# Side-chain substitutions in a minibinder for mycothiol acetyltransferase

The target is a bacterial mycothiol acetyltransferase.

Target sequence: MRIRLAGPADHVAVGDVTAAAYAPFLLGPDDPYVARLRDAATRAREAELWVASPDDSDEVLGSVTDCPPGSPWREVAEDDEGEFRMLSVAPGTQGQGVGRALVDHVLQRWRVRGASVVVLSSLREMSTAHRLYGRLGFERLPERDWQPVPDVHLICFRRNL

Starting minibinder sequence: GMTERELKLLFRALFVYAEDVLKENGIKQGKFIKELYKQTDDYMKENGLKNITEEEYIKLFVEQFAILLEEIKRKQ

Folding the sequences together gives this model.
Amino acid sequence: MRIRLAGPADHVAVGDVTAAAYAPFLLGPDDPYVARLRDAATRAREAELWVASPDDSDEVLGSVTDCPPGSPWREVAEDDEGEFRMLSVAPGTQGQGVGRALVDHVLQRWRVRGASVVVLSSLREMSTAHRLYGRLGFERLPERDWQPVPDVHLICFRRNL
Amino acid sequence: GMTERELKLLFRALFVYAEDVLKENGIKQGKFIKELYKQTDDYMKENGLKNITEEEYIKLFVEQFAILLEEIKRKQ
Repeated sequence: MRIRLAGPADHVAVGDVTAAAYAPFLLGPDDPYVARLRDAATRAREAELWVASPDDSDEVLGSVTDCPPGSPWREVAEDDEGEFRMLSVAPGTQGQGVGRALVDHVLQRWRVRGASVVVLSSLREMSTAHRLYGRLGFERLPERDWQPVPDVHLICFRRNL
Repeated sequence: GMTERELKLLFRALFVYAEDVLKENGIKQGKFIKELYKQTDDYMKENGLKNITEEEYIKLFVEQFAILLEEIKRKQ
């Protein structure tokens, strides 16, 4: 499995994988956030869009959006902290370590950048992702939890590097 | 009035809108939204607004969003 920066040829597949991973937590295809999740091109332009692929193909097994300093995609990180968003794993590849590989890659990039902490916010209902974060050394950061609107709850996690 | 599903969809549209607008203005969502809730609650207290519907609340929330955003932009 290879972790690589997305190119334009990946954007449709990343959008499909991301929308599919989030679908159980959305209000259906007419949920306005579907379009945001599918728009890989804007994220690739404004942040770092990373893809997991098999060693022998460019198939998109999963993706994550790393939010470097100055990126407009940062939402909960302090200026000296790392942040990533929209971790997604294709439904047919669960249990293959794709999510771990993507997160480990992002954590290493933040170590190289000299950050001592990485943060994220996640939908409260995404319990499988929360268990992964726990196994990877993330801890709850409840003081940064927030609700963008009354029916959406985001819970935050922090990992020391 | 609006169905429960229609109201949830309206809130999701507001979430997308807020994310875009705040991003365009270099404003981090978390702190802004917490202040928005506080400002909305304060407005309700000052104006004796009790037992308002969710439809009424979202209208007020959008109005307070615009006021708070303009205030922050003036200070930048």

All structures and binding effects described here are predicted by computer rather than measured in a laboratory.

## Step 1: Glutamate 19 to aspartate

Carrying the substitution of glutamate 19 to aspartate, the binder is predicted to attach to the target less firmly. Glu19, in the binder's first helix, forms a hydrogen bond to the target's Tyr33 and salt bridges with its Arg36 and Arg85, despite lying near the target's negatively charged Glu75.

Aspartate has the same charge but is one methylene group shorter. It keeps the bridge to Arg36 and loses Tyr33 and Arg85, which suggests that reach matters here. The starting sequence remains the working design, on which the next substitution is made.

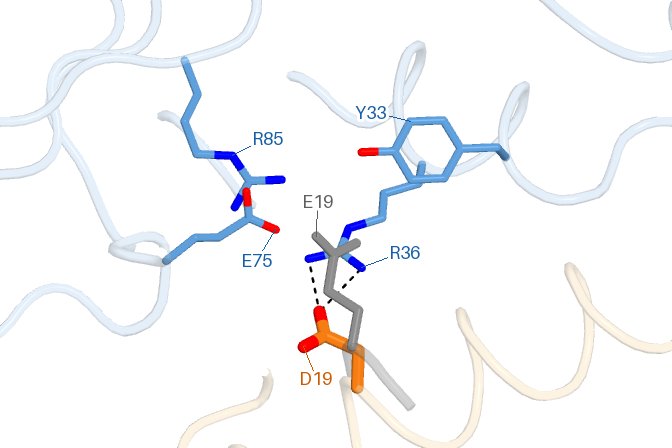
Glutamate 19 to aspartate, with the old side chain in gray, the new one in orange, and the target's Tyr33, Arg36, Glu75 and Arg85 in blue. Only one of the repeated predictions is pictured each time, with dashes for its possible hydrogen bonds; only those that persist from model to model count as bonds in the text.

## Step 2: Arginine 5 to glycine

After changing arginine 5 to glycine, the modelled interface is less stable. Near the start of the first helix, Arg5 forms a salt bridge with the target's Asp30 and a hydrogen bond to the backbone of its Leu27. Glycine has no side chain to replace either, and the binder's Leu9 also loses touch with Asp30. Glycine's flexibility may weaken the helix as well. Arg5 stays.

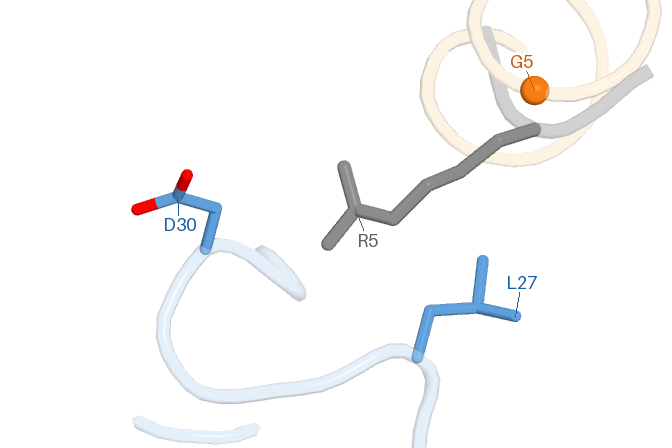
Arginine 5 to glycine, beside the target's Leu27 and Asp30.

## Step 3: Leucine 9 to phenylalanine

The predicted binding outcome for leucine 9 to phenylalanine, compared with the working design, is a wash. Leu9, in the first helix, rests against the target's Leu27 and Asp30. The larger ring keeps those contacts and extends to the target's Pro32. Meanwhile, the binder's Arg5 loses its bridge to Asp30, and its Arg12 no longer packs against the target's Asp31. The gains and losses may cancel, and Leu9 is retained.

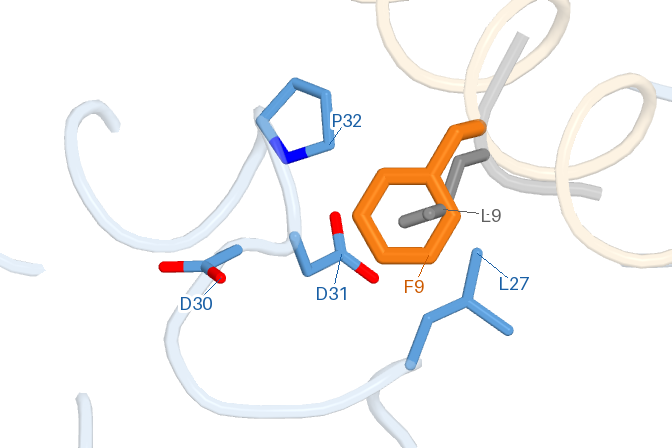
Leucine 9 to phenylalanine, with the target's Leu27, Asp30, Asp31 and Pro32.

## Step 4: Phenylalanine 15 to methionine

Change phenylalanine 15 to methionine, and the binder is expected to bind the target more readily. Phe15 projects from the first helix toward the target's Tyr33, Pro148 and Val149. Methionine keeps these neighbors and also reaches the target's Val152. Its flexible, unbranched side chain may follow this hydrophobic surface more closely than a rigid ring can. Met15 enters the working design.

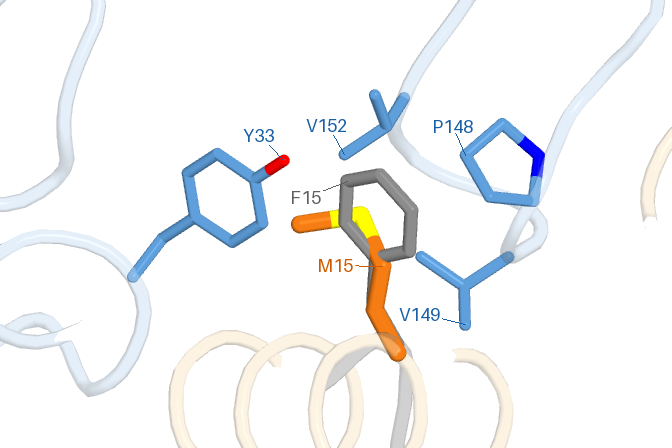
Phenylalanine 15 to methionine, among the target's Tyr33, Pro148, Val149 and Val152.

## Step 5: Glutamate 19 to leucine

The glutamate 19 to leucine variant is predicted to be a weaker binder than the working design. Glu19 bridges the target's Arg36 and Arg85, whereas uncharged leucine only grazes Arg36. Removing the acid should ease any repulsion from the target's Glu75, but that apparently does not repay the loss of salt bridges in such polar surroundings. Glu19 stays.

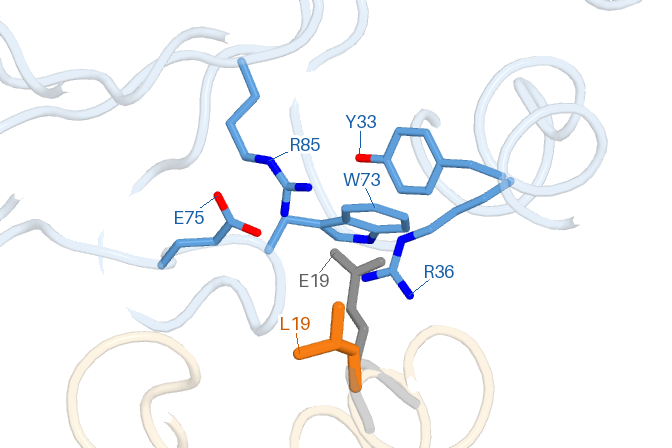
Glutamate 19 to leucine, near the target's Tyr33, Arg36, Trp73, Glu75 and Arg85.

## Step 6: Leucine 68 to phenylalanine

With the substitution of leucine 68 to phenylalanine, the binder is expected to attach less firmly. Position 68 lies in the third helix, and neither side chain makes lasting contact with the target, so the contacts do not explain the result. A bulkier residue might disturb the binder's own packing. The substitution is set aside.

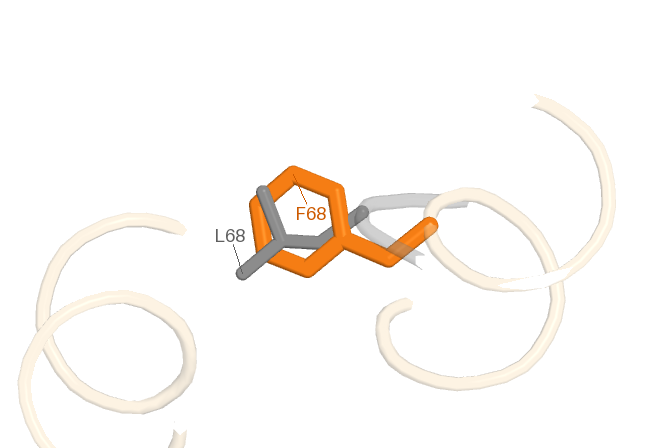
Leucine 68 to phenylalanine, with no target residue near enough to be drawn.

## Step 7: Phenylalanine 11 to leucine

The interface after changing phenylalanine 11 to leucine is predicted to be more stable. Phe11, in the first helix, lies against Val149 and Pro150 in a target loop. Leucine keeps Val149 and trades Pro150 for the neighboring Asp151. That exchange alone does not clearly explain the gain, though a smaller hydrophobic side chain may let the helix settle more comfortably against the loop. Leu11 joins Met15 in the working design.

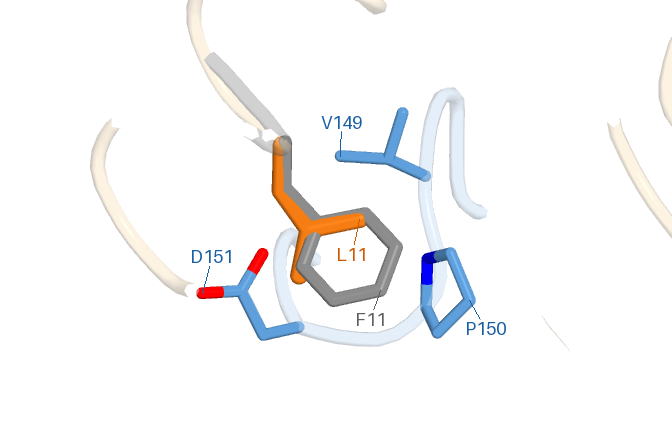
Phenylalanine 11 to leucine, beside the target's Val149, Pro150 and Asp151.

## Step 8: Leucine 14 to isoleucine

Against the working design, the computed binding outcome for leucine 14 to isoleucine is a large loss. Leu14, in the first helix, only brushes the target's Val149, and isoleucine has no persistent target contact. Other contacts shift: the binder's Met15 loses the target's Val152 and its Lys28 loses a hydrogen bond to the target's Ala77 backbone, while its Leu11 and Ile58 pick up the target's Pro150.

Isoleucine branches closer to the backbone than leucine does, which may alter how the binder's helices fit together and present their side chains. Leu14 is kept.

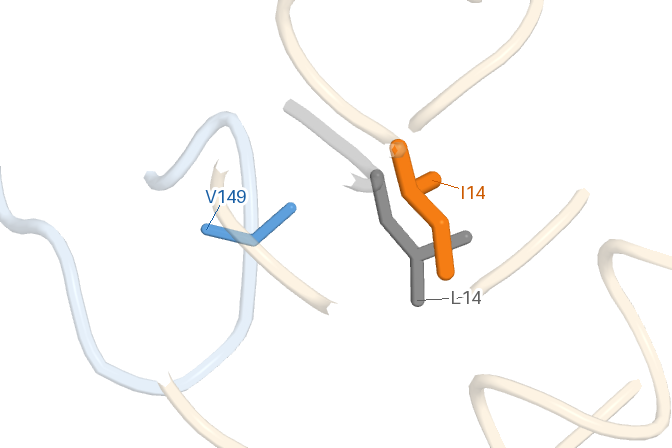
Leucine 14 to isoleucine, near the target's Val149.

## Step 9: Glutamate 19 to tyrosine

Switch glutamate 19 to tyrosine, and the binder is predicted to bind far less readily. The variant cannot be placed reliably on the target, so its contacts are unknown. Tyrosine lacks the charge that pairs Glu19 with the target's Arg36 and Arg85, and its large ring may also be hard to accommodate there. The working design is unchanged.

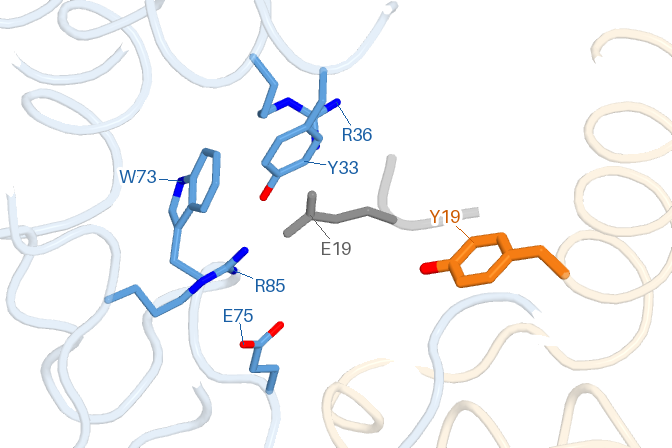
Glutamate 19 to tyrosine, overlaid on the working design's pose, with the target's Tyr33, Arg36, Trp73, Glu75 and Arg85.

## Step 10: Tyrosine 37 to methionine

The tyrosine 37 to methionine variant is modelled as a weaker binder than the working design. Tyr37, in the second helix, leans on the target's Gln147 and forms a hydrogen bond to its backbone. Methionine preserves the packing without the bond, and the binder's Met15 loses the target's Val152. The cost could come from the missing hydroxyl, the missing ring or both. Tyr37 remains.

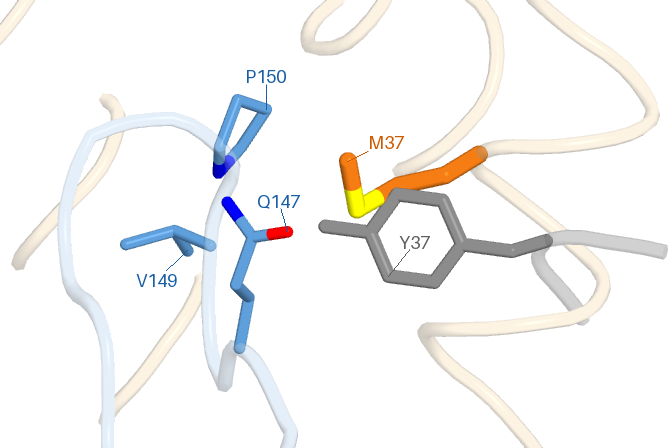
Tyrosine 37 to methionine, with the target's Gln147, Val149 and Pro150.

## Step 11: Glutamate 19 to aspartate

Carrying glutamate 19 to aspartate, this time alongside Leu11 and Met15, the binder is predicted to hold the target less firmly. As in step 1, the shorter acid keeps the salt bridge with the target's Arg36 and gives up its Arg85. Farther along the helix, the binder's Leu11 and Arg12 lose packing against the target's Asp151 and Asp31, respectively. Length seems to matter in this background too, and Glu19 stays.

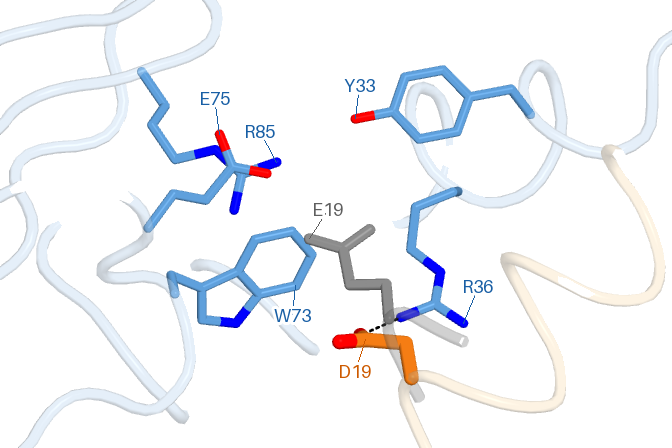
Glutamate 19 to aspartate, among the target's Tyr33, Arg36, Trp73, Glu75 and Arg85.

## Step 12: Valine 16 to leucine

After changing valine 16 to leucine, the computed interface is less stable. Val16, in the first helix, sits against the target's Pro32 and Tyr33. Leucine touches these and also the target's Arg36, but the binder's Leu11 and Arg12 lose some packing, and its Lys8 moves from the target's Leu27 to Asp151. The extra bulk may nudge the helix out of position, so a new local contact need not mean a better overall fit. Val16 is retained.

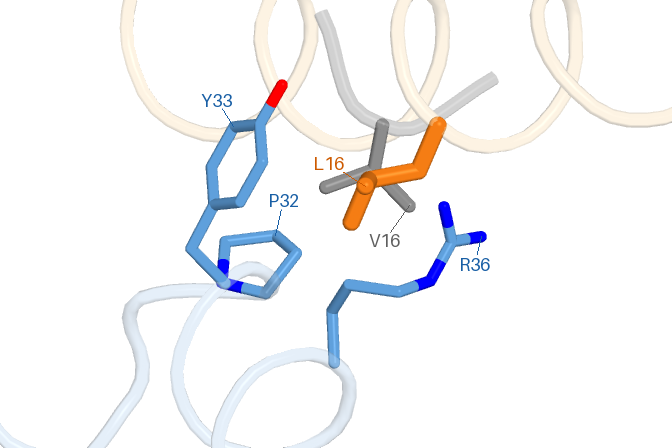
Valine 16 to leucine, beside the target's Pro32, Tyr33 and Arg36.

## Step 13: Glutamate 19 to serine

For glutamate 19 to serine, the predicted binding outcome relative to the working design is a loss. Serine forms a hydrogen bond to the target's Arg36, but it cannot reproduce glutamate's salt bridges with that residue and Arg85. Together with the aspartate, leucine and tyrosine variants, this suggests that the position needs both negative charge and length. Serine is not carried forward.

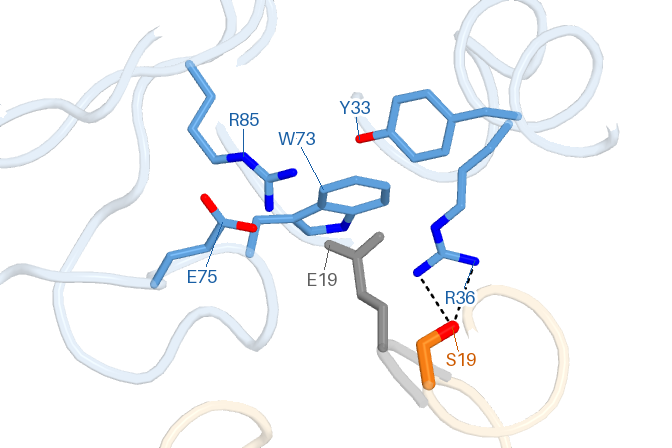
Glutamate 19 to serine, with the target's Tyr33, Arg36, Trp73, Glu75 and Arg85.

## Step 14: Phenylalanine 61 to isoleucine

Change phenylalanine 61 to isoleucine, and the binder is expected to bind much less readily. From the third helix, Phe61 makes only glancing contact with the target's Pro148 and Pro150. Isoleucine does pack against Pro150, so the local contacts hardly account for so large a drop.

Elsewhere, the binder's Gln29 loses a hydrogen bond to the target's Glu75, and its Lys31 loses a salt bridge with the target's Glu78. One reading is that the ring braces the binder's core and helps position the second helix. Phe61 stays.

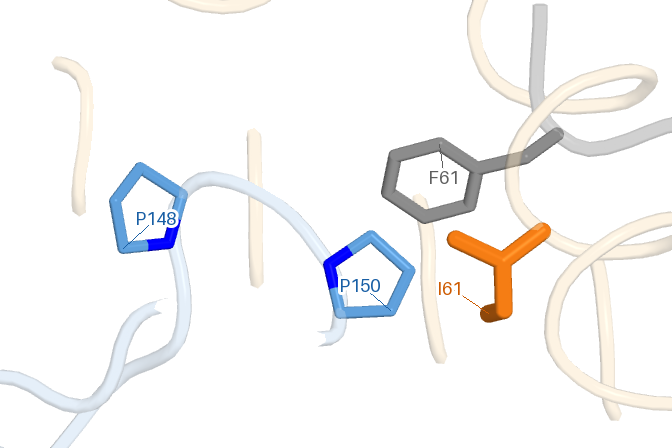
Phenylalanine 61 to isoleucine, near the target's Pro148 and Pro150.

## Step 15: Glutamine 29 to tyrosine

The glutamine 29 to tyrosine variant is predicted to be a stronger binder than the working design. Gln29, in the second helix, touches the target's Trp146 and forms a hydrogen bond to its Glu75. Tyrosine gives up that bond but lies against both Trp146 and the target's Pro148, with a new hydrogen bond to the Pro148 backbone.

An aromatic ring suits the surfaces of tryptophan and proline, which may explain the gain. The binder's Val16 backbone also acquires a hydrogen bond to the target's Arg36, as does its Lys28 to the target's Arg74 backbone. Tyr29 joins the working design.

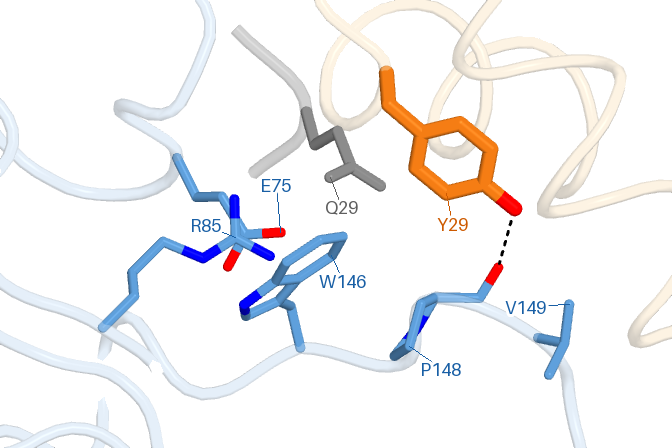
Glutamine 29 to tyrosine, with the target's Glu75, Arg85, Trp146, Pro148 and Val149.

## Step 16: Tyrosine 37 to phenylalanine

With the substitution of tyrosine 37 to phenylalanine, the binder is expected to attach about as firmly as before. In the working design, Tyr37 now packs against the target's Gln147 and Pro150 and forms hydrogen bonds to the target backbone at Gln147 and Val149. Phenylalanine drops the bonds and keeps the packing. Given the loss with methionine in step 10, the ring appears more important than the hydroxyl. The working design keeps Tyr37.

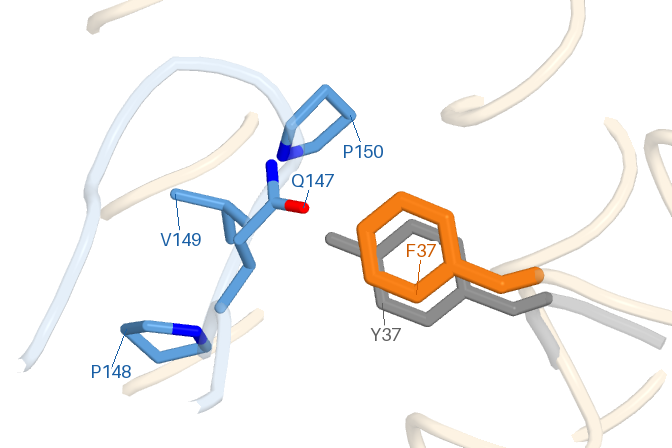
Tyrosine 37 to phenylalanine, alongside the target's Gln147, Pro148, Val149 and Pro150.

## Step 17: Lysine 8 to arginine

The modelled interface after changing lysine 8 to arginine is about as stable as before. Lys8, in the first helix, rests against the target's Asp151. Arginine adds a salt bridge to that contact, and the binder's Ile58 meets the target's Pro150 and Asp151. The bridge may add little because Asp151 already pairs with the binder's Arg12, or because water competes for the charges. Lys8 remains.

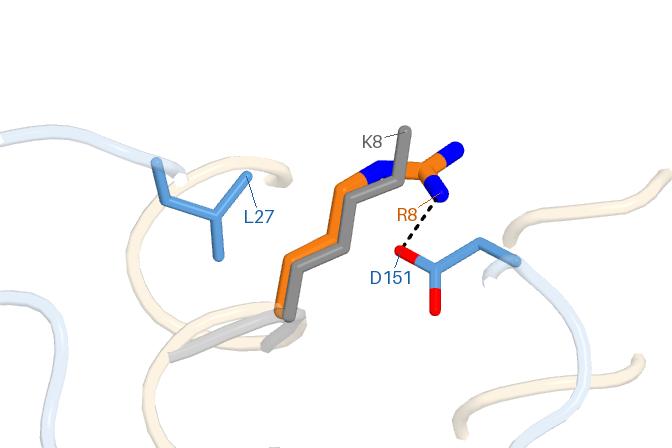
Lysine 8 to arginine, near the target's Leu27 and Asp151.

## Step 18: Phenylalanine 65 to arginine

The predicted binding outcome for phenylalanine 65 to arginine is a large loss relative to the working design. Phe65, in the third helix, just skims the target's Val149. No dependable bound arrangement emerges for the variant, so there are no new contacts to compare. The ring probably packs mainly within the binder, where a charged side chain could disrupt the fold. Phe65 is kept.

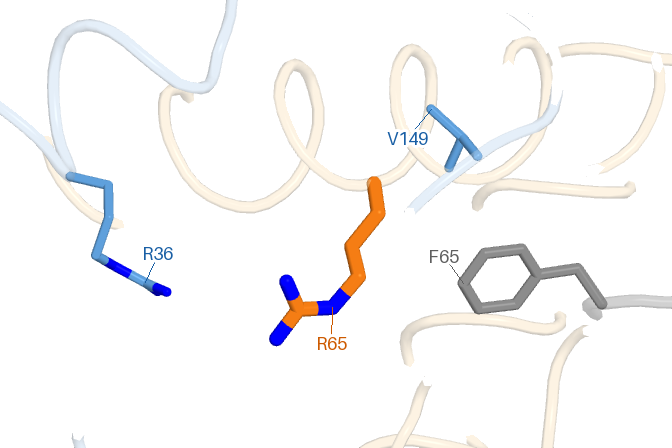
Phenylalanine 65 to arginine, overlaid on the working design's pose, with the target's Arg36 and Val149.

## The best-ranked design

The best design of the series is the one from step 15, combining phenylalanine 11 to leucine, phenylalanine 15 to methionine and glutamine 29 to tyrosine. Its predicted binding is far better than that of the starting design, and its interface is modelled with confidence.

Final sequence: GMTERELKLLLRALMVYAEDVLKENGIKYGKFIKELYKQTDDYMKENGLKNITEEEYIKLFVEQFAILLEEIKRKQ

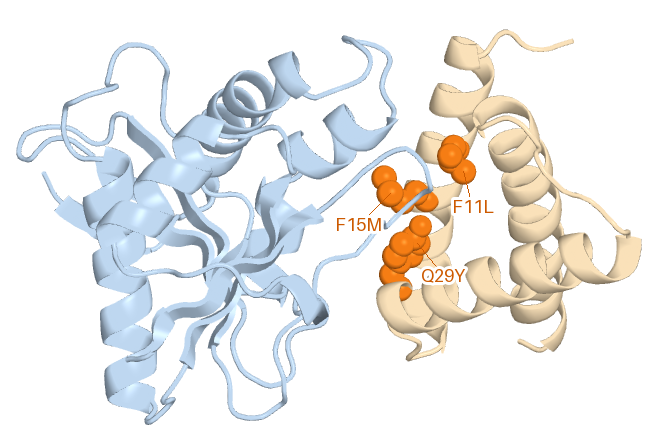
The whole final complex, with the target in pale blue, the binder in pale orange, and the substituted Leu11, Met15 and Tyr29 side chains as orange spheres.

## What this target wants from a binder

The predictions favor well-fitted hydrophobic side chains along the target loop from Trp146 to Val152. On the binder's first helix, Leu11 and Met15 both meet the target's Val149, and each outranks phenylalanine. On the second helix, rings are preferred: tyrosine at 29, which shares the target's Trp146 and Pro148 with the binder's Ile33, and either tyrosine or phenylalanine at 37.

Along the target's stretch from Leu27 to Arg36, the predictions favor arginine at binder position 5, leucine or phenylalanine at 9, compact valine at 16 and glutamate at 19. Glutamate outranks every replacement tried, although its bridge to the target's Arg85 is absent from the final model, where the one to Arg36 persists. The binder's Arg12, Asp20 and Lys23 also form salt bridges, but no substitution tests their importance.

The predictions argue against removing the charge at binder position 19 or shortening its side chain, putting glycine at 5, adding bulk at 16 and losing the ring at 37. They also favor preserving the binder's Leu14, Phe61, Phe65 and Leu68. These touch the target little or not at all, yet substitutions among them bring some of the largest predicted losses, probably because they support the fold that holds the interface in place.